# A nanobody on the helices of a YlxR domain

An arginine projects from a helix of the target, a YlxR domain-containing protein from Eggerthellaceae, and pairs with an aspartate on the nanobody binder. All structures and binding effects described here are computed by a predictive model, not measured in a laboratory.

Target sequence: MGQNGNMQTAGAKRVRTCIACGAQQGKNSLYRVVRSPEGAVSFDATGRASGRGAYVCSAACLDRACKTKRLDRALKMKVSDQDLARVVADMRDAISRSEVM

Starting nanobody: EVQLLESGGGEVQPGGSLRLSCAASGFIIKRADMSWYRQAPGKQREWVSYITTLGLTLYAESVKGRFTISRDNAKNTLYLQMSSLRAEDTAVYYCAKYDPFGGTPGYTIEYNVWGQGTLVTVKP

Numbering runs sequentially along each chain, without an antibody scheme. The arginine is target R92, and its partner is binder D33 in CDR1, the first binding loop. CDR2 lies across target helices bearing D63, K67, A85 and V88, while the binder's framework residues W47 and K64 meet target D81.

## CDR2 and CDR3 along the helices

Q: What follows from T52Y/Y107D, in CDR2 and CDR3 of the starting design?

A: Predicted affinity decreases sharply. Binder T52 originally hydrogen-bonds to target D63, and Y107 grazes target R86. The candidate cannot be placed reliably, so its contacts are unknown, and neither mutation can be blamed alone.

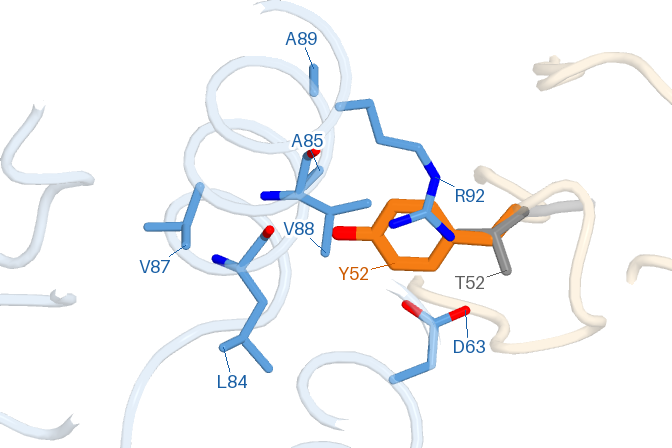
T52Y overlaid on the earlier pose, with the old side chain gray, the new one orange and target residues, including D63, V88 and R92, blue. Throughout, dashed lines are the polar contacts of just the one model drawn; the text goes by what most predictions agree on, which may be fewer bonds.

Q: How does the starting design respond to P100F/Y107T in CDR3?

A: Computed binding goes up, making this the best design so far. Binder P100 only brushes target D93 and S96, whereas phenylalanine rests against A89, R92 and D93. Binder T107 makes no lasting contact. Burying the ring plausibly helps, although the mutations are not tested separately.

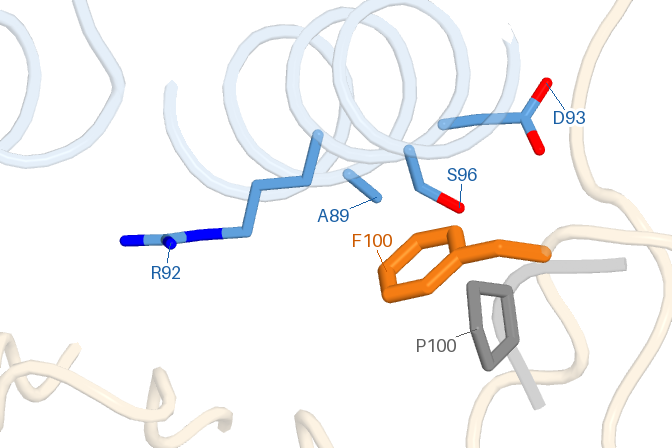
P100F beside target A89, R92, D93 and S96.

Q: With that pair kept, what does neighboring F101G do?

A: Predicted affinity increases. Phenylalanine's packing against target S96 and V100 gives way to a backbone hydrogen bond with target D93, and binder Y98 now reaches target A89. Glycine's flexibility may let the loop settle closer. The best design so far now carries P100F/F101G/Y107T and is the basis for what follows.

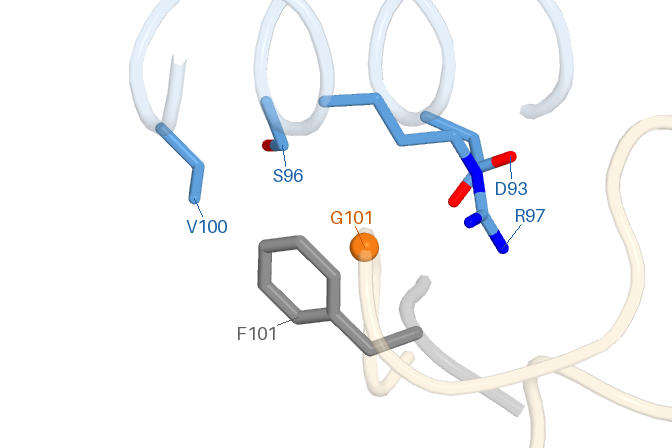
F101G with target D93, S96, R97 and V100.

Q: What about Y50W/T53Y in CDR2?

A: The pair is expected to reduce affinity greatly. Tryptophan keeps tyrosine's contacts with target A85, V88 and A89, and binder position 53 meets target R92 more fully. However, binder Y98 leaves target A89, and binder G103 and P105 lose target R97. Added bulk in CDR2 may unseat CDR3.

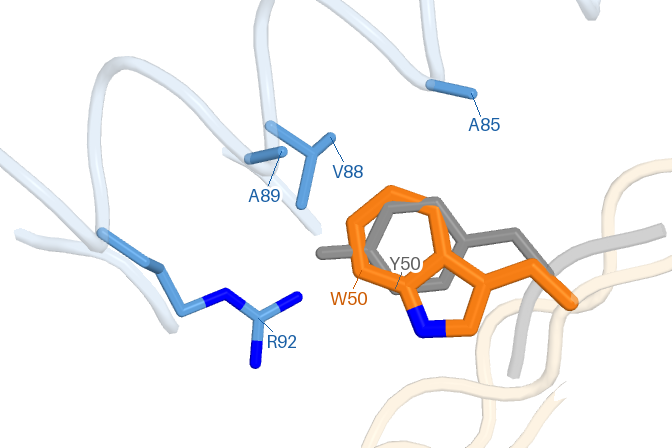
Y50W against target A85, V88, A89 and R92.

Q: How do two valines, L58V/T108V, fare?

A: Computed binding goes down steeply, and no dependable pose emerges. Beforehand, binder L58 in CDR2 nestles against target D81, L84 and A85, while T108 in CDR3 skims target R86 and D90. Shortening the leucine may cost packing, but its share is unresolved.

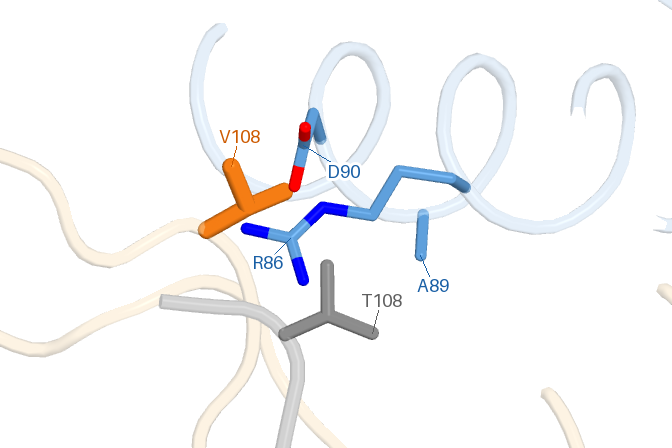
T108V overlaid on the earlier pose near target R86, A89 and D90.

Q: What happens when Y111F removes a CDR3 hydroxyl?

A: Predicted affinity is essentially unchanged, and the mutation is not kept. Neither ring engages the target steadily, which probably explains the tolerance, although binder D33 adds packing against target R92.

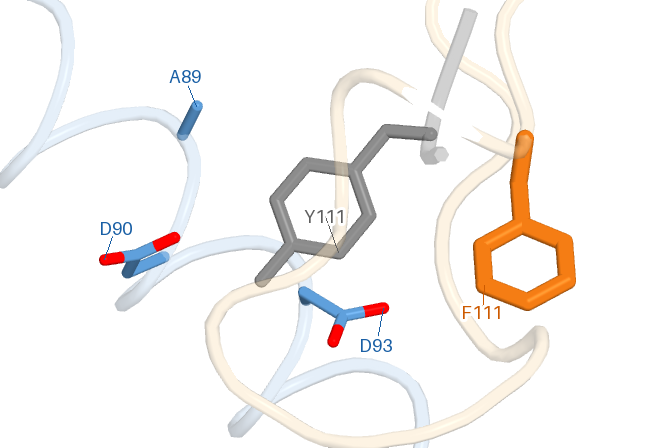
Y111F with target A89, D90 and D93.

Q: And L58N alone, in CDR2?

A: Predicted affinity decreases severely, leaving the placement uncertain. Asparagine is close to leucine in size but polar, so the patch around target L84 and A85 likely needs a hydrophobic partner.

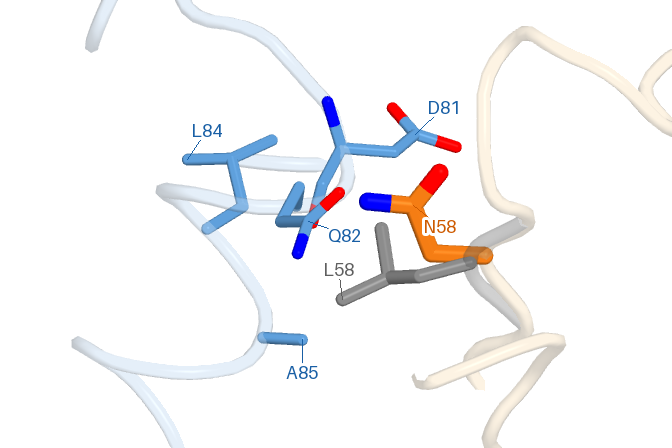
L58N overlaid on the earlier pose beside target D81, Q82, L84 and A85.

## The glycine stretch of CDR3

Q: What does a side chain bring in G101L?

A: Computed binding goes down. Leucine loses the backbone bond to target D93 and merely grazes target V100. Despite new contacts from binder D33 and Y98, the loop releases target R97, and binder F100 leaves target A89. With both leucine and phenylalanine trailing glycine, bulk seems unwelcome here.

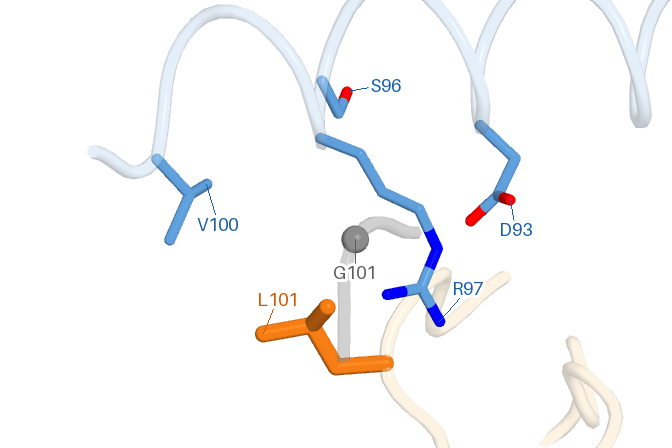
G101L near target D93, S96, R97 and V100.

Q: How does G103S compare with the best design so far?

A: Computed binding holds about level, and glycine stays. Its backbone hydrogen bond to target R97 disappears with serine, which finds no stable partner, suggesting that this bond is dispensable.

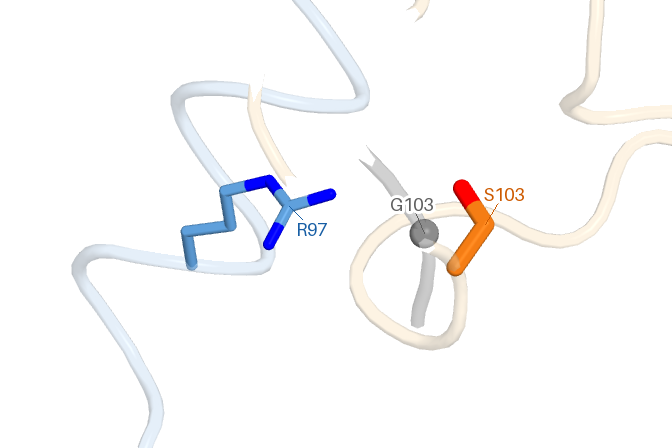
G103S with target R97.

## Around target D63 and R92

Q: What comes of T52F in CDR2?

A: It is expected to reduce affinity. The ring touches target A59, D63, V88 and R92 but cannot supply threonine's hydrogen bond to D63. Binder L54 also loses its backbone bond to target K67. Broader packing apparently fails to repay those polar losses.

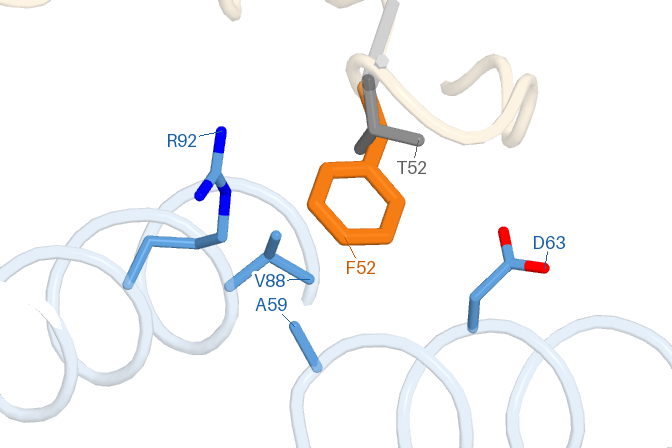
T52F among target A59, D63, V88 and R92.

Q: Which way does G55Q/F100H, spanning CDR2 and CDR3, move the prediction?

A: Predicted affinity decreases markedly. Binder position 55 only brushes target K67 either way. Histidine retains target R92 and hydrogen-bonds to D93, but gives up A89. The pose shifts, separating binder Y50 from target A89 and CDR3 from target R97. The smaller, more polar ring may be responsible, though glutamine could contribute.

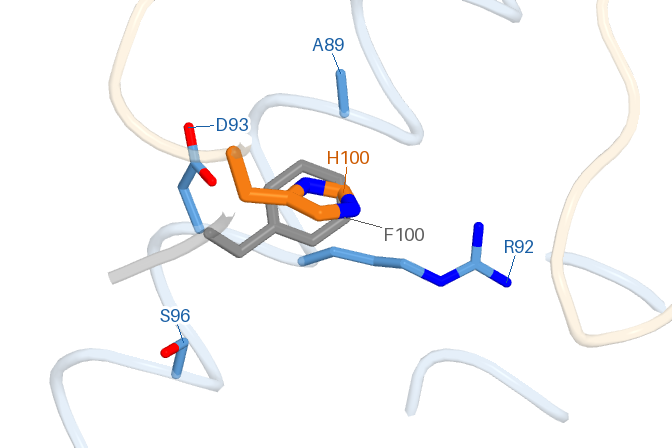
F100H beside target A89, R92, D93 and S96.

Q: What if D33E lengthens the acidic side chain in CDR1?

A: Computed binding goes down sharply, with no trustworthy pose. Glutamate preserves the charge, so the aspartate's salt bridge to target R92 probably depends on precise reach as well.

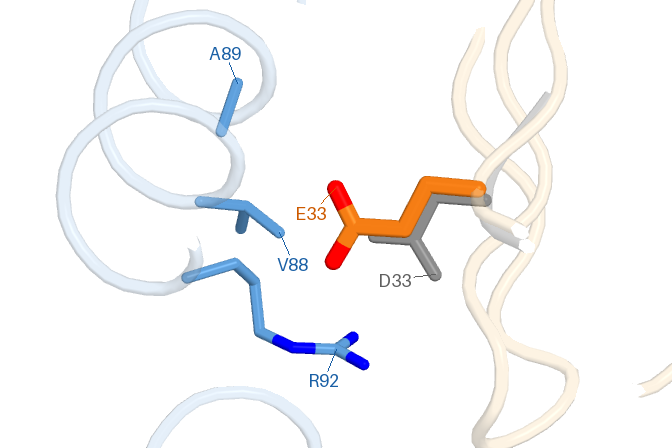
D33E overlaid on the earlier pose near target V88, A89 and R92.

Q: Where does L58Y/Y111N lead?

A: This candidate is expected to reduce affinity substantially. Tyrosine keeps leucine's partners and adds target V88, while binder position 111 remains unengaged. Binder D33 and T108 gain packing, but T52 and L54 lose their hold on target D63, which may outweigh those gains.

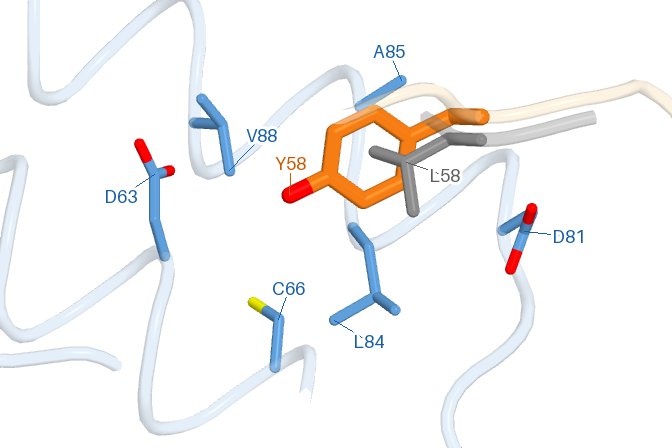
L58Y with target D63, C66, D81, L84, A85 and V88.

Q: And L58F/Y111P, at the same positions?

A: Predicted affinity stays about the same, and the pair is set aside. Phenylalanine extends leucine's packing to target C66 and V88, and proline makes no steady contact. CDR3 gains backbone bonds to target D90 and D93, while binder L54 loses its bond to target K67 and binder L56 leaves target C66. These changes may cancel.

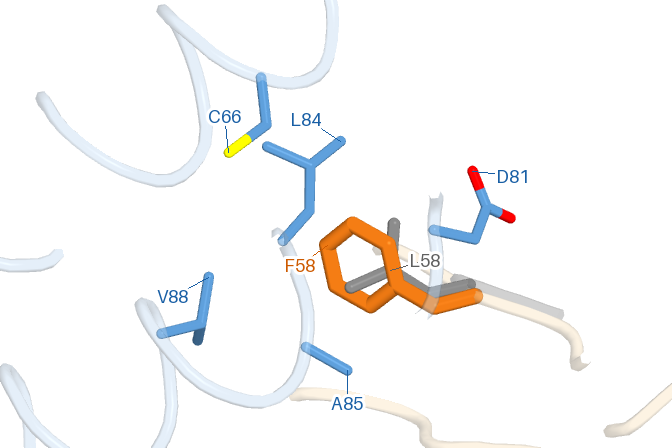
L58F against target C66, D81, L84, A85 and V88.

Q: What is the effect of L56V in CDR2?

A: Computed binding goes down. Both side chains lie against target D63, C66 and K67, and binder D33 even gains packing on target R92, so the contacts do not explain the decline.

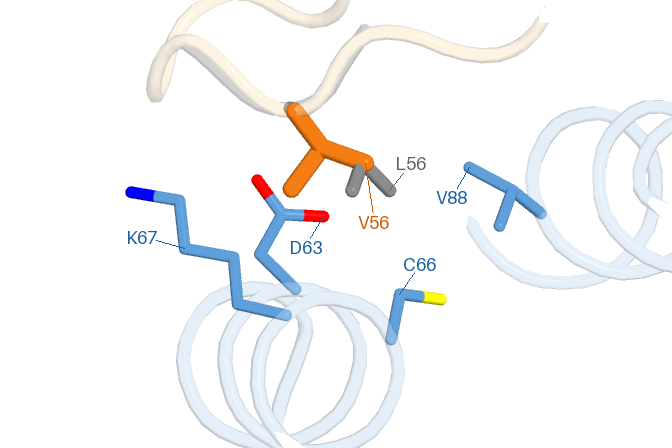
L56V beside target D63, C66, K67 and V88.

Q: How does D33Y/P105G, in CDR1 and CDR3, turn out?

A: Predicted affinity decreases greatly. Tyrosine hydrogen-bonds to target D63 and leans on V88 and R92, but the salt bridge is gone. Glycine drops proline's contact with target R97. Binder Y50 and F100 also lose target A89, and G101 its bond to target D93. The missing charge is a plausible cause, though not isolated here.

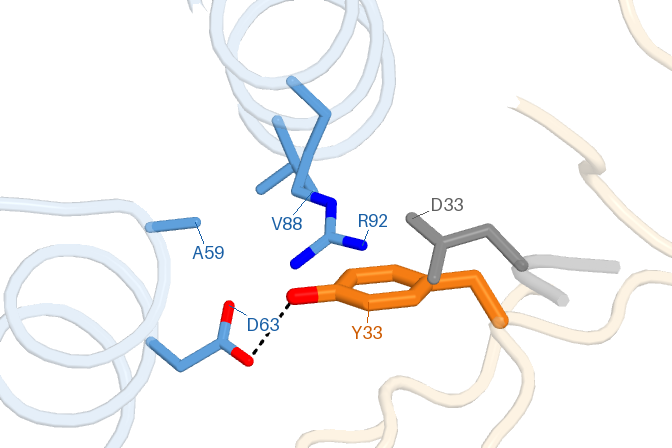
D33Y among target A59, D63, V88 and R92.

## The edges of the interface

Q: What results from Y59V/Y111D, in CDR2 and CDR3?

A: Computed binding goes down heavily, and the complex has no convincing arrangement. Before mutation, binder Y59 bonds to target D81 through its backbone, and binder Y111 has no regular partner. These contacts leave the loss unexplained, though either ring might support the nanobody's own shape.

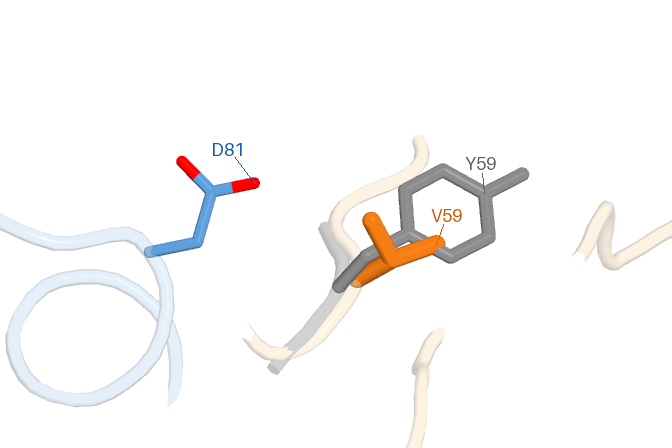
Y59V overlaid on the earlier pose beside target D81.

Q: What does a new CDR3 ring, G106Y, do?

A: Predicted affinity hardly moves, and the mutation is not retained. Tyrosine reaches target A45 where glycine has no steady contact, but this peripheral packing appears to add little.

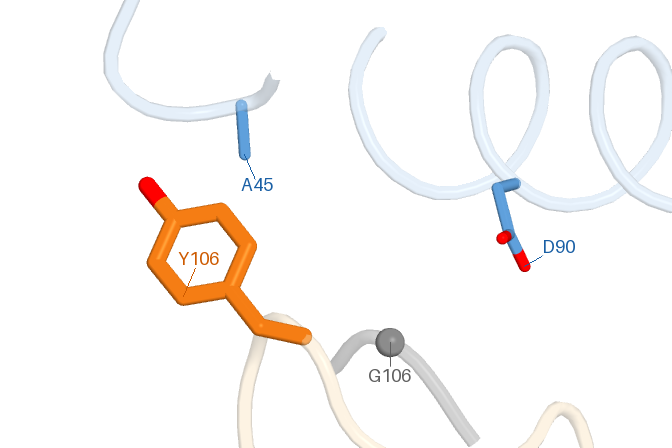
G106Y with target A45 and D90.

Q: What about P105G by itself?

A: Computed binding is much the same, so proline remains. Its packing against target R97 fades to a light touch with glycine. This tolerance points to D33Y as the main liability in D33Y/P105G.

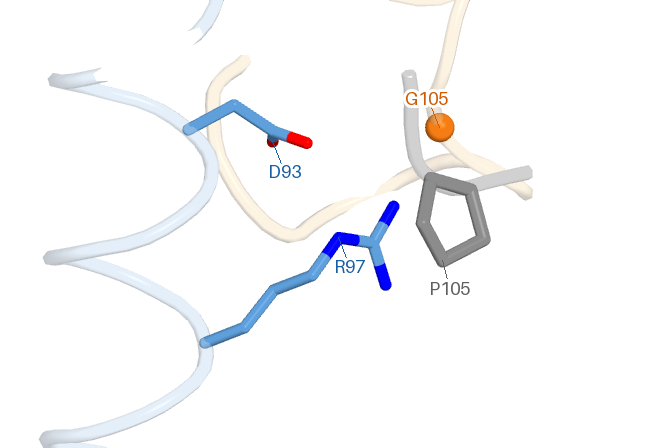
P105G near target D93 and R97.

## The whole interface

The best design overall carries P100F/F101G/Y107T. Its interface is confidently modelled, and the mutations together are expected to enhance affinity greatly over the start.

Final sequence: EVQLLESGGGEVQPGGSLRLSCAASGFIIKRADMSWYRQAPGKQREWVSYITTLGLTLYAESVKGRFTISRDNAKNTLYLQMSSLRAEDTAVYYCAKYDFGGGTPGTTIEYNVWGQGTLVTVKP

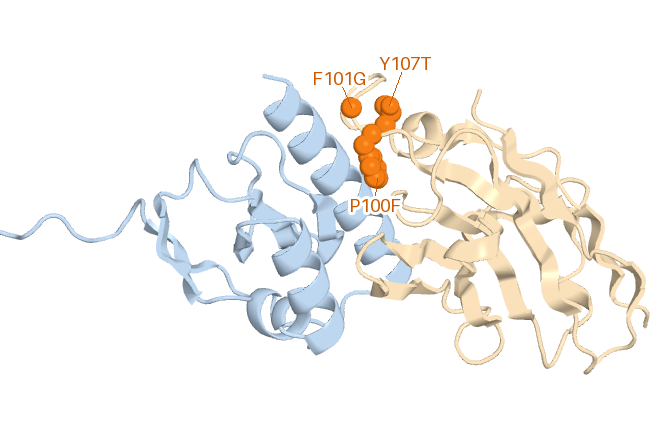
The final complex, with the target pale blue, the binder pale orange and the side chains changed by P100F/F101G/Y107T as orange spheres.

The predictions favor short polar side chains at the target's charged residues: binder D33 for target R92, and binder T52 for target D63. Around them, binder Y50, L56 and L58 cover the helices, while W47, K64 and the Y59 backbone meet target D81. Leucine is preferred to valine at binder position 56. Position 58 suits leucine, with phenylalanine tolerated in the pair tested.

In CDR3, the predictions favor phenylalanine at 100, against target A89, R92 and D93, followed by glycine at 101. Binder positions 103, 105, 106 and 111 each accept some change. The changes to avoid are a longer or uncharged residue at 33, a polar one at 58, and bulk at 52 or 101.